Biochemist: The target is the bacterial small ribosomal subunit protein uS8: MMTDPISDMLARIRNAALARHDRAEMPHSHVKQHIAAVLKAEGFLDDVRVSEGEGRKTLTLVMRYGRDRASAIDGVRRISAPGRRVYVRFDRIPRVRSGMGISILSTSRGVMTDRQAREQRVGGELLCEVW

The starting binder is an antibody Fv: VH: QVQLVQSGAEVKKPGASVKVSCKGSGYDFEFHIIHWVRQAPGQRLEWIGEINPLLEVPYYNQKFKGRVTLTVDISASTAYMELSSLRSEDTAVYYCARIKPPGGSEEDEDVWGQGTLVTVSS VL: DVVMTQSPLSLPVTPGEPASISCRSSQSLLASNGNTYLNWYLQKPGQSPQLLIYGASNRASGVPDRFSGSGSGTDFTLKISRVEAEDVGVYYCMQLIQGPHTFGQGTKVEIK

Predicted structure:
Amino acid sequence: MMTDPISDMLARIRNAALARHDRAEMPHSHVKQHIAAVLKAEGFLDDVRVSEGEGRKTLTLVMRYGRDRASAIDGVRRISAPGRRVYVRFDRIPRVRSGMGISILSTSRGVMTDRQAREQRVGGELLCEVW
Amino acid sequence: QVQLVQSGAEVKKPGASVKVSCKGSGYDFEFHIIHWVRQAPGQRLEWIGEINPLLEVPYYNQKFKGRVTLTVDISASTAYMELSSLRSEDTAVYYCARIKPPGGSEEDEDVWGQGTLVTVSS
Amino acid sequence: DVVMTQSPLSLPVTPGEPASISCRSSQSLLASNGNTYLNWYLQKPGQSPQLLIYGASNRASGVPDRFSGSGSGTDFTLKISRVEAEDVGVYYCMQLIQGPHTFGQGTKVEIK
Repeated sequence: MMTDPISDMLARIRNAALARHDRAEMPHSHVKQHIAAVLKAEGFLDDVRVSEGEGRKTLTLVMRYGRDRASAIDGVRRISAPGRRVYVRFDRIPRVRSGMGISILSTSRGVMTDRQAREQRVGGELLCEVW
Repeated sequence: QVQLVQSGAEVKKPGASVKVSCKGSGYDFEFHIIHWVRQAPGQRLEWIGEINPLLEVPYYNQKFKGRVTLTVDISASTAYMELSSLRSEDTAVYYCARIKPPGGSEEDEDVWGQGTLVTVSS
Repeated sequence: DVVMTQSPLSLPVTPGEPASISCRSSQSLLASNGNTYLNWYLQKPGQSPQLLIYGASNRASGVPDRFSGSGSGTDFTLKISRVEAEDVGVYYCMQLIQGPHTFGQGTKVEIK
């Protein structure tokens, strides 16, 4: 969705995972790159690539499929949205799938996981959940 | 020290546009939403909109949609508000702000710029 | 839009007296995560607004303990236990539950 690029990113990820595609492509933005970097570091993606052509940047997510699982990503959910933002304190960040997934926050110290936010004792805007 | 410093006062004619800048310092600019609020003389505070620099996507008060544009320049740590088709009732002090969220921690500071007087007169 | 209604709009006080300001919202400001999306601001003459209370009841850093906030879902109160001369100005409540975010009309506190 043009007014919520995070929702658009998550939809592209979900569709790629359901279709078992090798990758998901989207227009580049800094927020998408931050989120993609978190997903790669947490083992949900094999790689994150930025390419440029015709004056436009493209963000490519290399999807990860396990030997014993279909997709490393089982689901995604947008939490905070423009016009109705969701903020959480570090000690009130919900666990995702009893700890089997992550949430991604935008904090004063950067884009990070729920675990990182708890460790740093920083709250923020709860962007999305991935499991 | 977290600061928001705004551009100086402006005098405009009806029908013109104004662009107010808001430079942030002492913090990581891209990770904090910037709100814009105005106050006409003797009137209450009125929220104009917000922009998340990380997303670069604004959200507007519908009252101003079509006349207001919120942008950011992350490399300059600066947010901008442009208001077009100015009317005399747009005469106000315009503020940028980081507004402390309800779930905020001690680190989430509430910080307002000094305000920019925009006067619209013939 | 969420309408915020303050009472009274003008509040003359004698130094050392308590003061109480009411704010009512047209809908609940309590989110499902337990947070209440209400802030109180003081705007002193010629100055930018400054935060007093966030989340309905939490005193912002550096705010004297004579200021306290309370309230439930739609009804909120700011109290000043003993008003001082530096407390003059206009007090606003602000809702952050949904856009467009809105302020009350303001309550002008002034010394008699």

Where does it sit?

Structural biologist: Mainly across target residues Pro82 to Arg92 and Ser106 to Val111, reaching helical residues such as Pro5, Val31 and His34. Numbering is sequential along each chain, and I call antibody residues heavy or light. The structures and binding effects all come from computation rather than measurement.

Biochemist: What does the first trial, heavy N52T, do?

Structural biologist: Predicted binding is weaker. Heavy Asn52, in CDR-H2, only grazes target Arg85 and Glu125, yet the threonine variant cannot be placed reliably. Such faint contacts don't explain the loss.

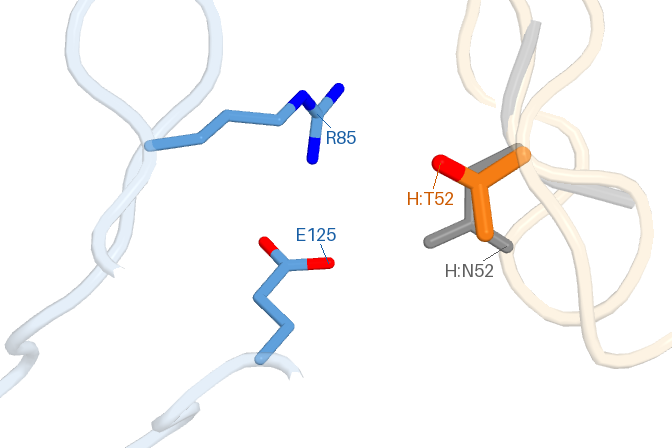
Heavy N52T beside target Arg85 and Glu125, with the old side chain gray, the new one orange and target residues blue. Throughout, dashed lines are the polar contacts of just the one model drawn; a bond that most other predictions lack is treated as absent in the text.

Biochemist: And light Q98Y?

Structural biologist: It scores below the starting design. Light Gln98, in CDR-L3, hydrogen bonds to target Arg84. The tyrosine's position is uncertain, but its bulky ring probably cannot reproduce that bond.

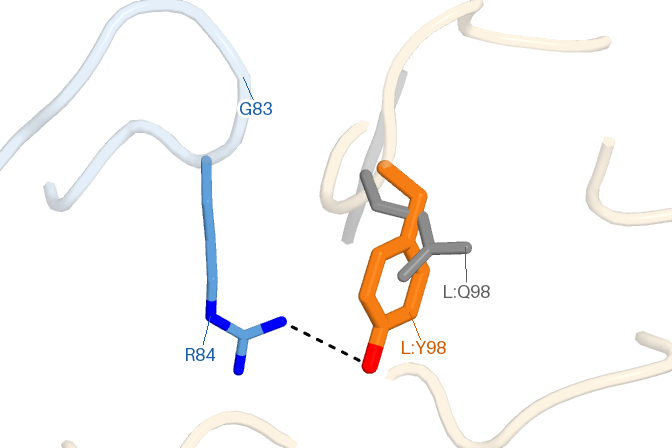
Light Q98Y with target Gly83 and Arg84.

Biochemist: What about heavy F31L/E50T/E107R?

Structural biologist: That is predicted to destabilize the complex greatly. Heavy Phe31 lies against target Gly110, while heavy Glu50 and Glu107 form salt bridges with target Arg85 and Arg109, respectively. No dependable arrangement emerges for the variant. Removing both acids and putting a positive charge near Arg109 plausibly hurts, though no single mutation can be blamed.

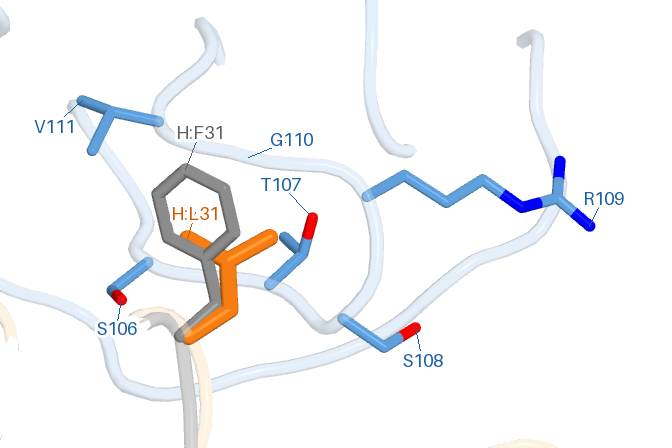
Heavy F31L, overlaid on the earlier design's pose, with target Ser106 through Val111.

Biochemist: How does heavy D28K fare?

Structural biologist: Predicted binding is stronger, and this becomes the incumbent, the design that further mutations build on. Heavy Asp28, in CDR-H1, brushes target Ser108, whereas the lysine has no lasting contact. Elsewhere, heavy Phe31 gains packing against target Arg109, and heavy Glu107 gains a hydrogen bond to target Ser108, so the benefit may be indirect.

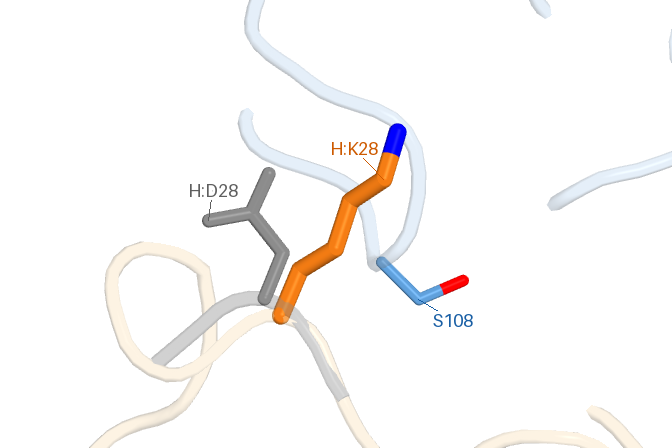
Heavy D28K with target Ser108.

Biochemist: Next, heavy N52P/Y59R with light Y37R?

Structural biologist: The predicted effect is strongly negative. In the incumbent, heavy Asn52 skims target Glu125, heavy Tyr59 rests on target Pro82 and Gly83, and light Tyr37 meets target Tyr87. The variant's placement is unresolved. Trading two rings for arginines near an arginine-rich surface could cost packing and add repulsion, and proline could distort CDR-H2.

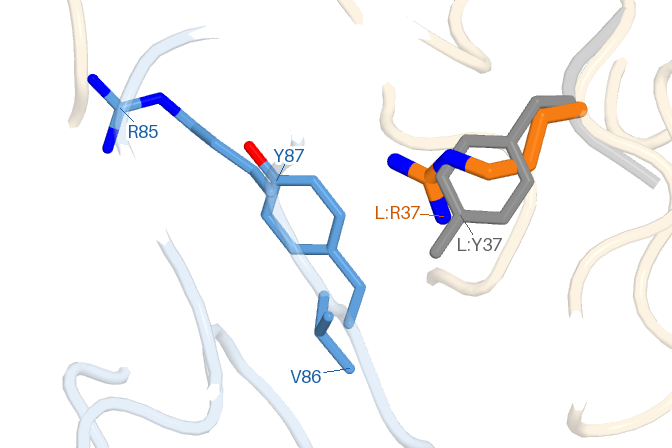
Light Y37R, overlaid on the earlier design's pose, with target Arg85, Val86 and Tyr87.

Biochemist: And heavy L54Q/E107Q with light Y37I?

Structural biologist: It scores far below the incumbent, with no trustworthy binding geometry. Three things are at stake together: heavy Leu54 against target Val31, light Tyr37 against target Tyr87, and the bonds from heavy Glu107 to target Ser108 and Arg109. Glutamine offers neither leucine's hydrophobic surface nor glutamate's charge, which may account for part of the drop.

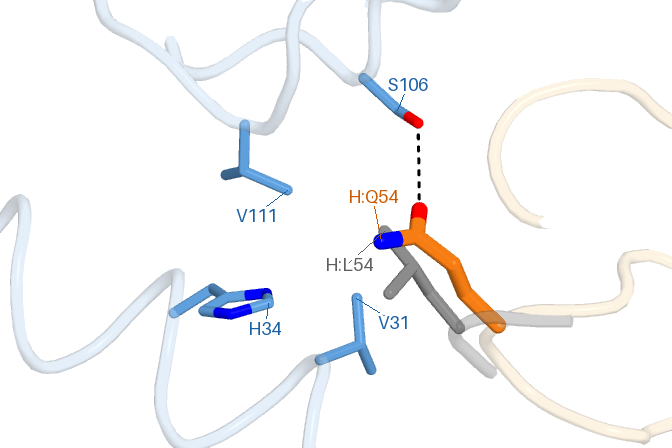
Heavy L54Q with target Val31, His34, Ser106 and Val111.

Biochemist: What happens with heavy K28N?

Structural biologist: It is predicted to be neutral, so the lysine stays. Neither residue holds a persistent contact with the target. Since asparagine does about as well, the earlier gain may owe more to removing aspartate than to adding a positive charge.

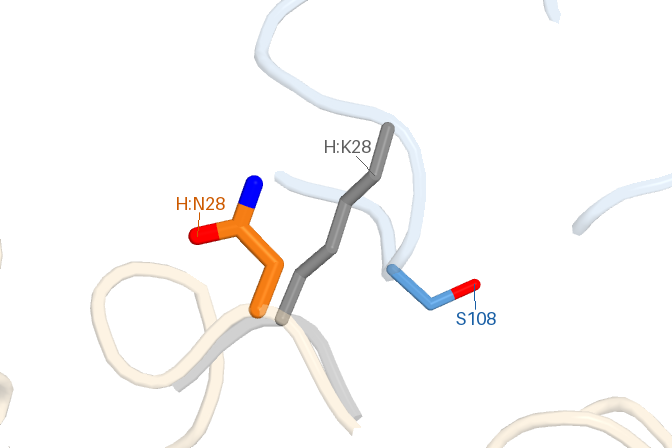
Heavy K28N with target Ser108.

Biochemist: How about heavy F31S/L55V/E107N?

Structural biologist: Predicted binding is much weaker. The incumbent's heavy Phe31 covers target Ser108, Arg109 and Gly110, heavy Leu55 touches target Ile6 and Val31, and heavy Glu107 bonds to target Ser108 and Arg109. The new contacts can't be assigned. Smaller side chains probably give up packing, and asparagine cannot form a salt bridge, but their shares are unknown.

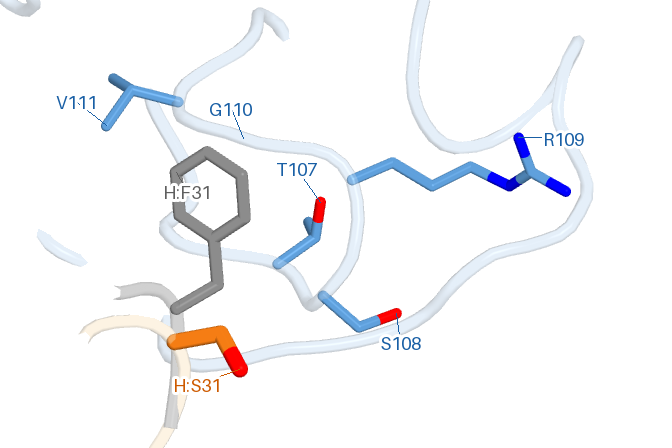
Heavy F31S with target Thr107 through Val111.

Biochemist: And heavy E107D alone?

Structural biologist: It scores about level with the incumbent and is not carried forward. The shorter aspartate keeps the salt bridge to target Arg109 but lacks the hydrogen bond to target Ser108. That suggests charge matters more than reach at this CDR-H3 position.

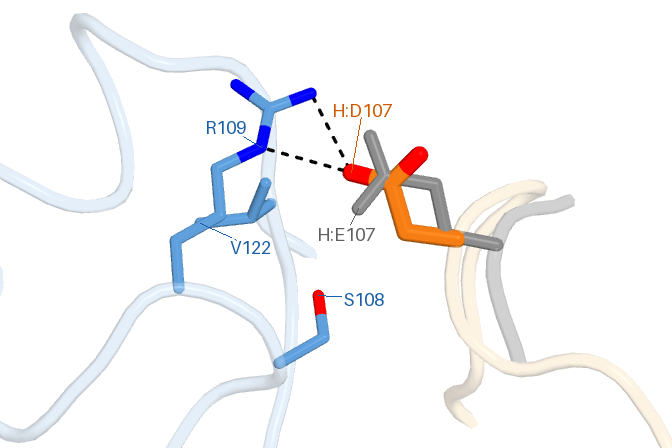
Heavy E107D with target Ser108, Arg109 and Val122.

Biochemist: What does heavy L54V do?

Structural biologist: It is predicted to be highly deleterious. Heavy Leu54 nestles against target Val31, and with valine the antibody finds no convincing placement. Valine is still hydrophobic, but shorter and branched nearer the backbone, so this spot seems to depend on leucine's length and shape.

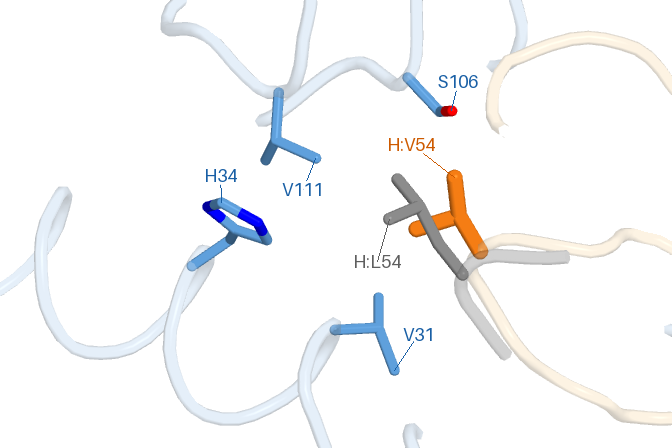
Heavy L54V with target Val31, His34, Ser106 and Val111.

Biochemist: And light Y37W?

Structural biologist: Predicted binding is far weaker. Light Tyr37, in CDR-L1, leans on target Tyr87, while the tryptophan's position is unclear. Aromatic character alone appears insufficient: the larger ring may not fit, or the hydroxyl may be missed.

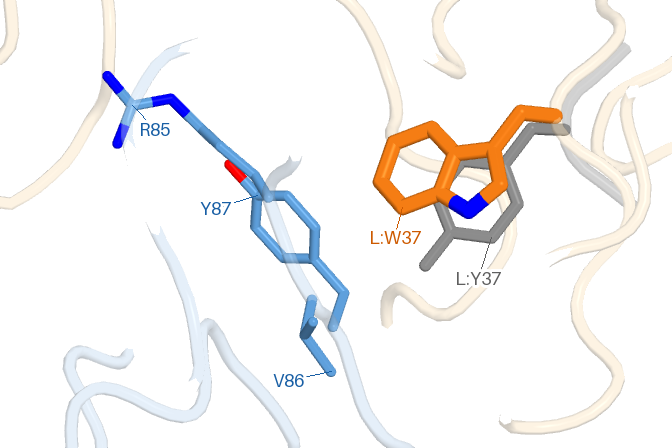
Light Y37W with target Arg85, Val86 and Tyr87.

Biochemist: What about light A31D?

Structural biologist: It is predicted to stabilize the complex greatly, and becomes the incumbent. Light Ala31 has no consistent target contact, and the aspartate just brushes target Val86 and Tyr87. Nearby, light Asn33 loses its hydrogen bond to the backbone of target Tyr87 and settles against target Val88. An acid may suit the surrounding target arginines, but the contacts alone don't explain so large a gain.

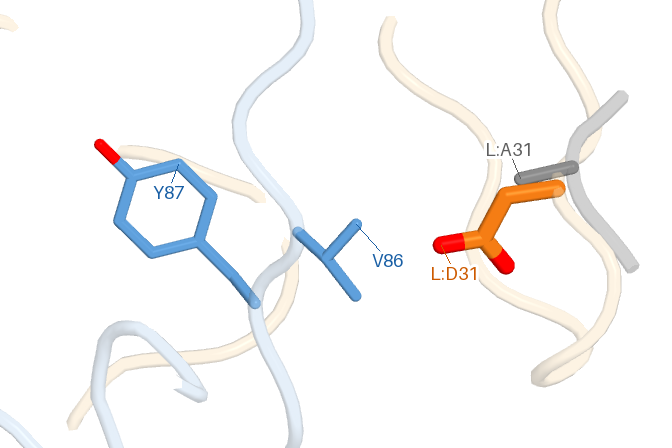
Light A31D with target Val86 and Tyr87.

Biochemist: Then heavy L55D/E107D with light N35D?

Structural biologist: The predicted effect is positive, and all three are carried forward. Light Asn35 hydrogen bonds to the backbone of target Tyr87, whereas light Asp35 forms a salt bridge with target Arg92. Heavy Leu55 touches target Pro5 and Val31, and its replacement keeps only Val31. Heavy Asp107 preserves the bridge to target Arg109. Meanwhile, heavy Phe31 loses its packing against target Ser108 and Arg109, as does light Asn33 against target Val88. The new salt bridge could outweigh those losses, but no variant isolates it.

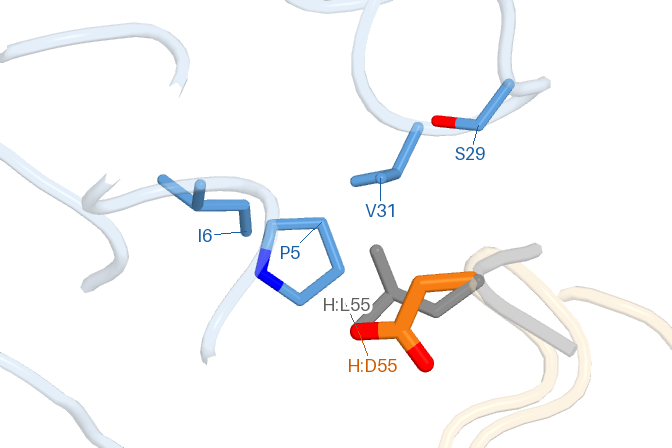
Heavy L55D with target Pro5, Ile6, Ser29 and Val31.

Biochemist: How does heavy P102V fare?

Structural biologist: It scores below the incumbent. Heavy Pro102 makes only glancing contact with target Tyr87, and valine does likewise with target Tyr87 and Arg89. That explains little, though proline's rigidity may help shape CDR-H3.

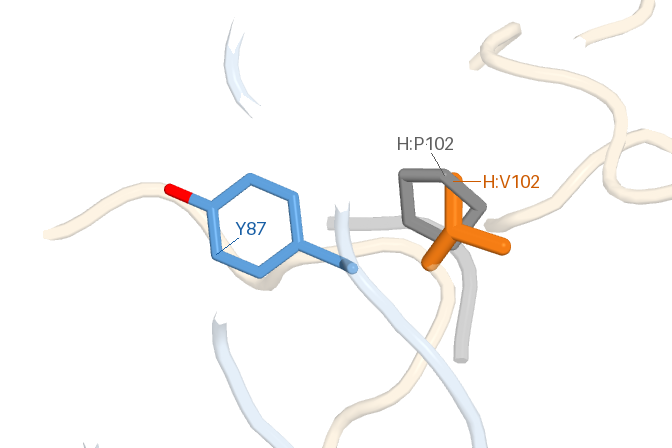
Heavy P102V with target Tyr87.

Biochemist: And heavy V57A?

Structural biologist: Predicted binding is essentially unchanged, so valine stays. Both side chains sit against target Pro5, and in the variant heavy Phe31 regains contact with target Ser108. A methyl group seems enough here.

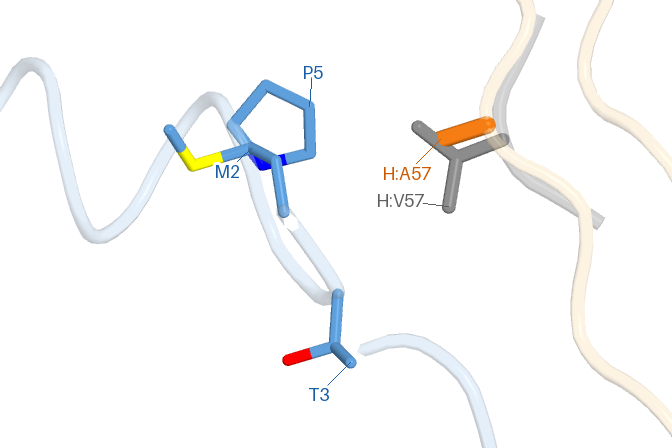
Heavy V57A with target Met2, Thr3 and Pro5.

Biochemist: Which design comes out best overall?

Structural biologist: The one carrying heavy D28K/L55D/E107D and light A31D/N35D. Its predicted binding is far stronger than the starting design's, and its interface is modelled with confidence.

Its sequence is: VH: QVQLVQSGAEVKKPGASVKVSCKGSGYKFEFHIIHWVRQAPGQRLEWIGEINPLDEVPYYNQKFKGRVTLTVDISASTAYMELSSLRSEDTAVYYCARIKPPGGSEDDEDVWGQGTLVTVSS VL: DVVMTQSPLSLPVTPGEPASISCRSSQSLLDSNGDTYLNWYLQKPGQSPQLLIYGASNRASGVPDRFSGSGSGTDFTLKISRVEAEDVGVYYCMQLIQGPHTFGQGTKVEIK

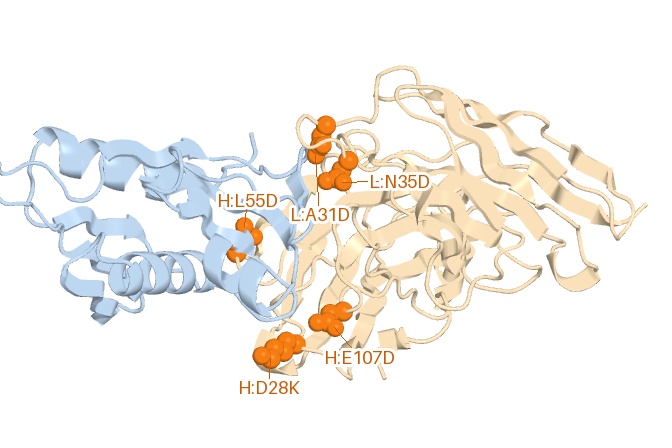
The whole final complex, with the target pale blue, the binder pale orange and side chains that differ from the start as orange spheres.

Biochemist: So what does this target want from a binder?

Structural biologist: The predictions favor acids facing its arginines: heavy Glu50 at target Arg85, either acid at heavy 107 for target Arg109, and light Asp35 at target Arg92. Aspartate is also favored at light 31, but not everywhere, since heavy 28 does better with lysine or asparagine.

They also favor closely fitted packing, most clearly heavy Leu54 on target Val31 and light Tyr37 on target Tyr87, each also hydrogen bonding to its partner's backbone in the final model. Around them, heavy Phe31 meets target His34 and Gly110, heavy Tyr59 covers target Pro82 and Gly83, and light Gly99 bonds backbone to backbone with that same glycine. Heavy 57 can be valine or alanine.

The predictions argue against valine at heavy 54 or 102, threonine at heavy 52, tryptophan at light 37 and tyrosine at light 98. They also disfavor combinations that strip away salt bridges along with packing, or put arginines in place of the contacting tyrosines.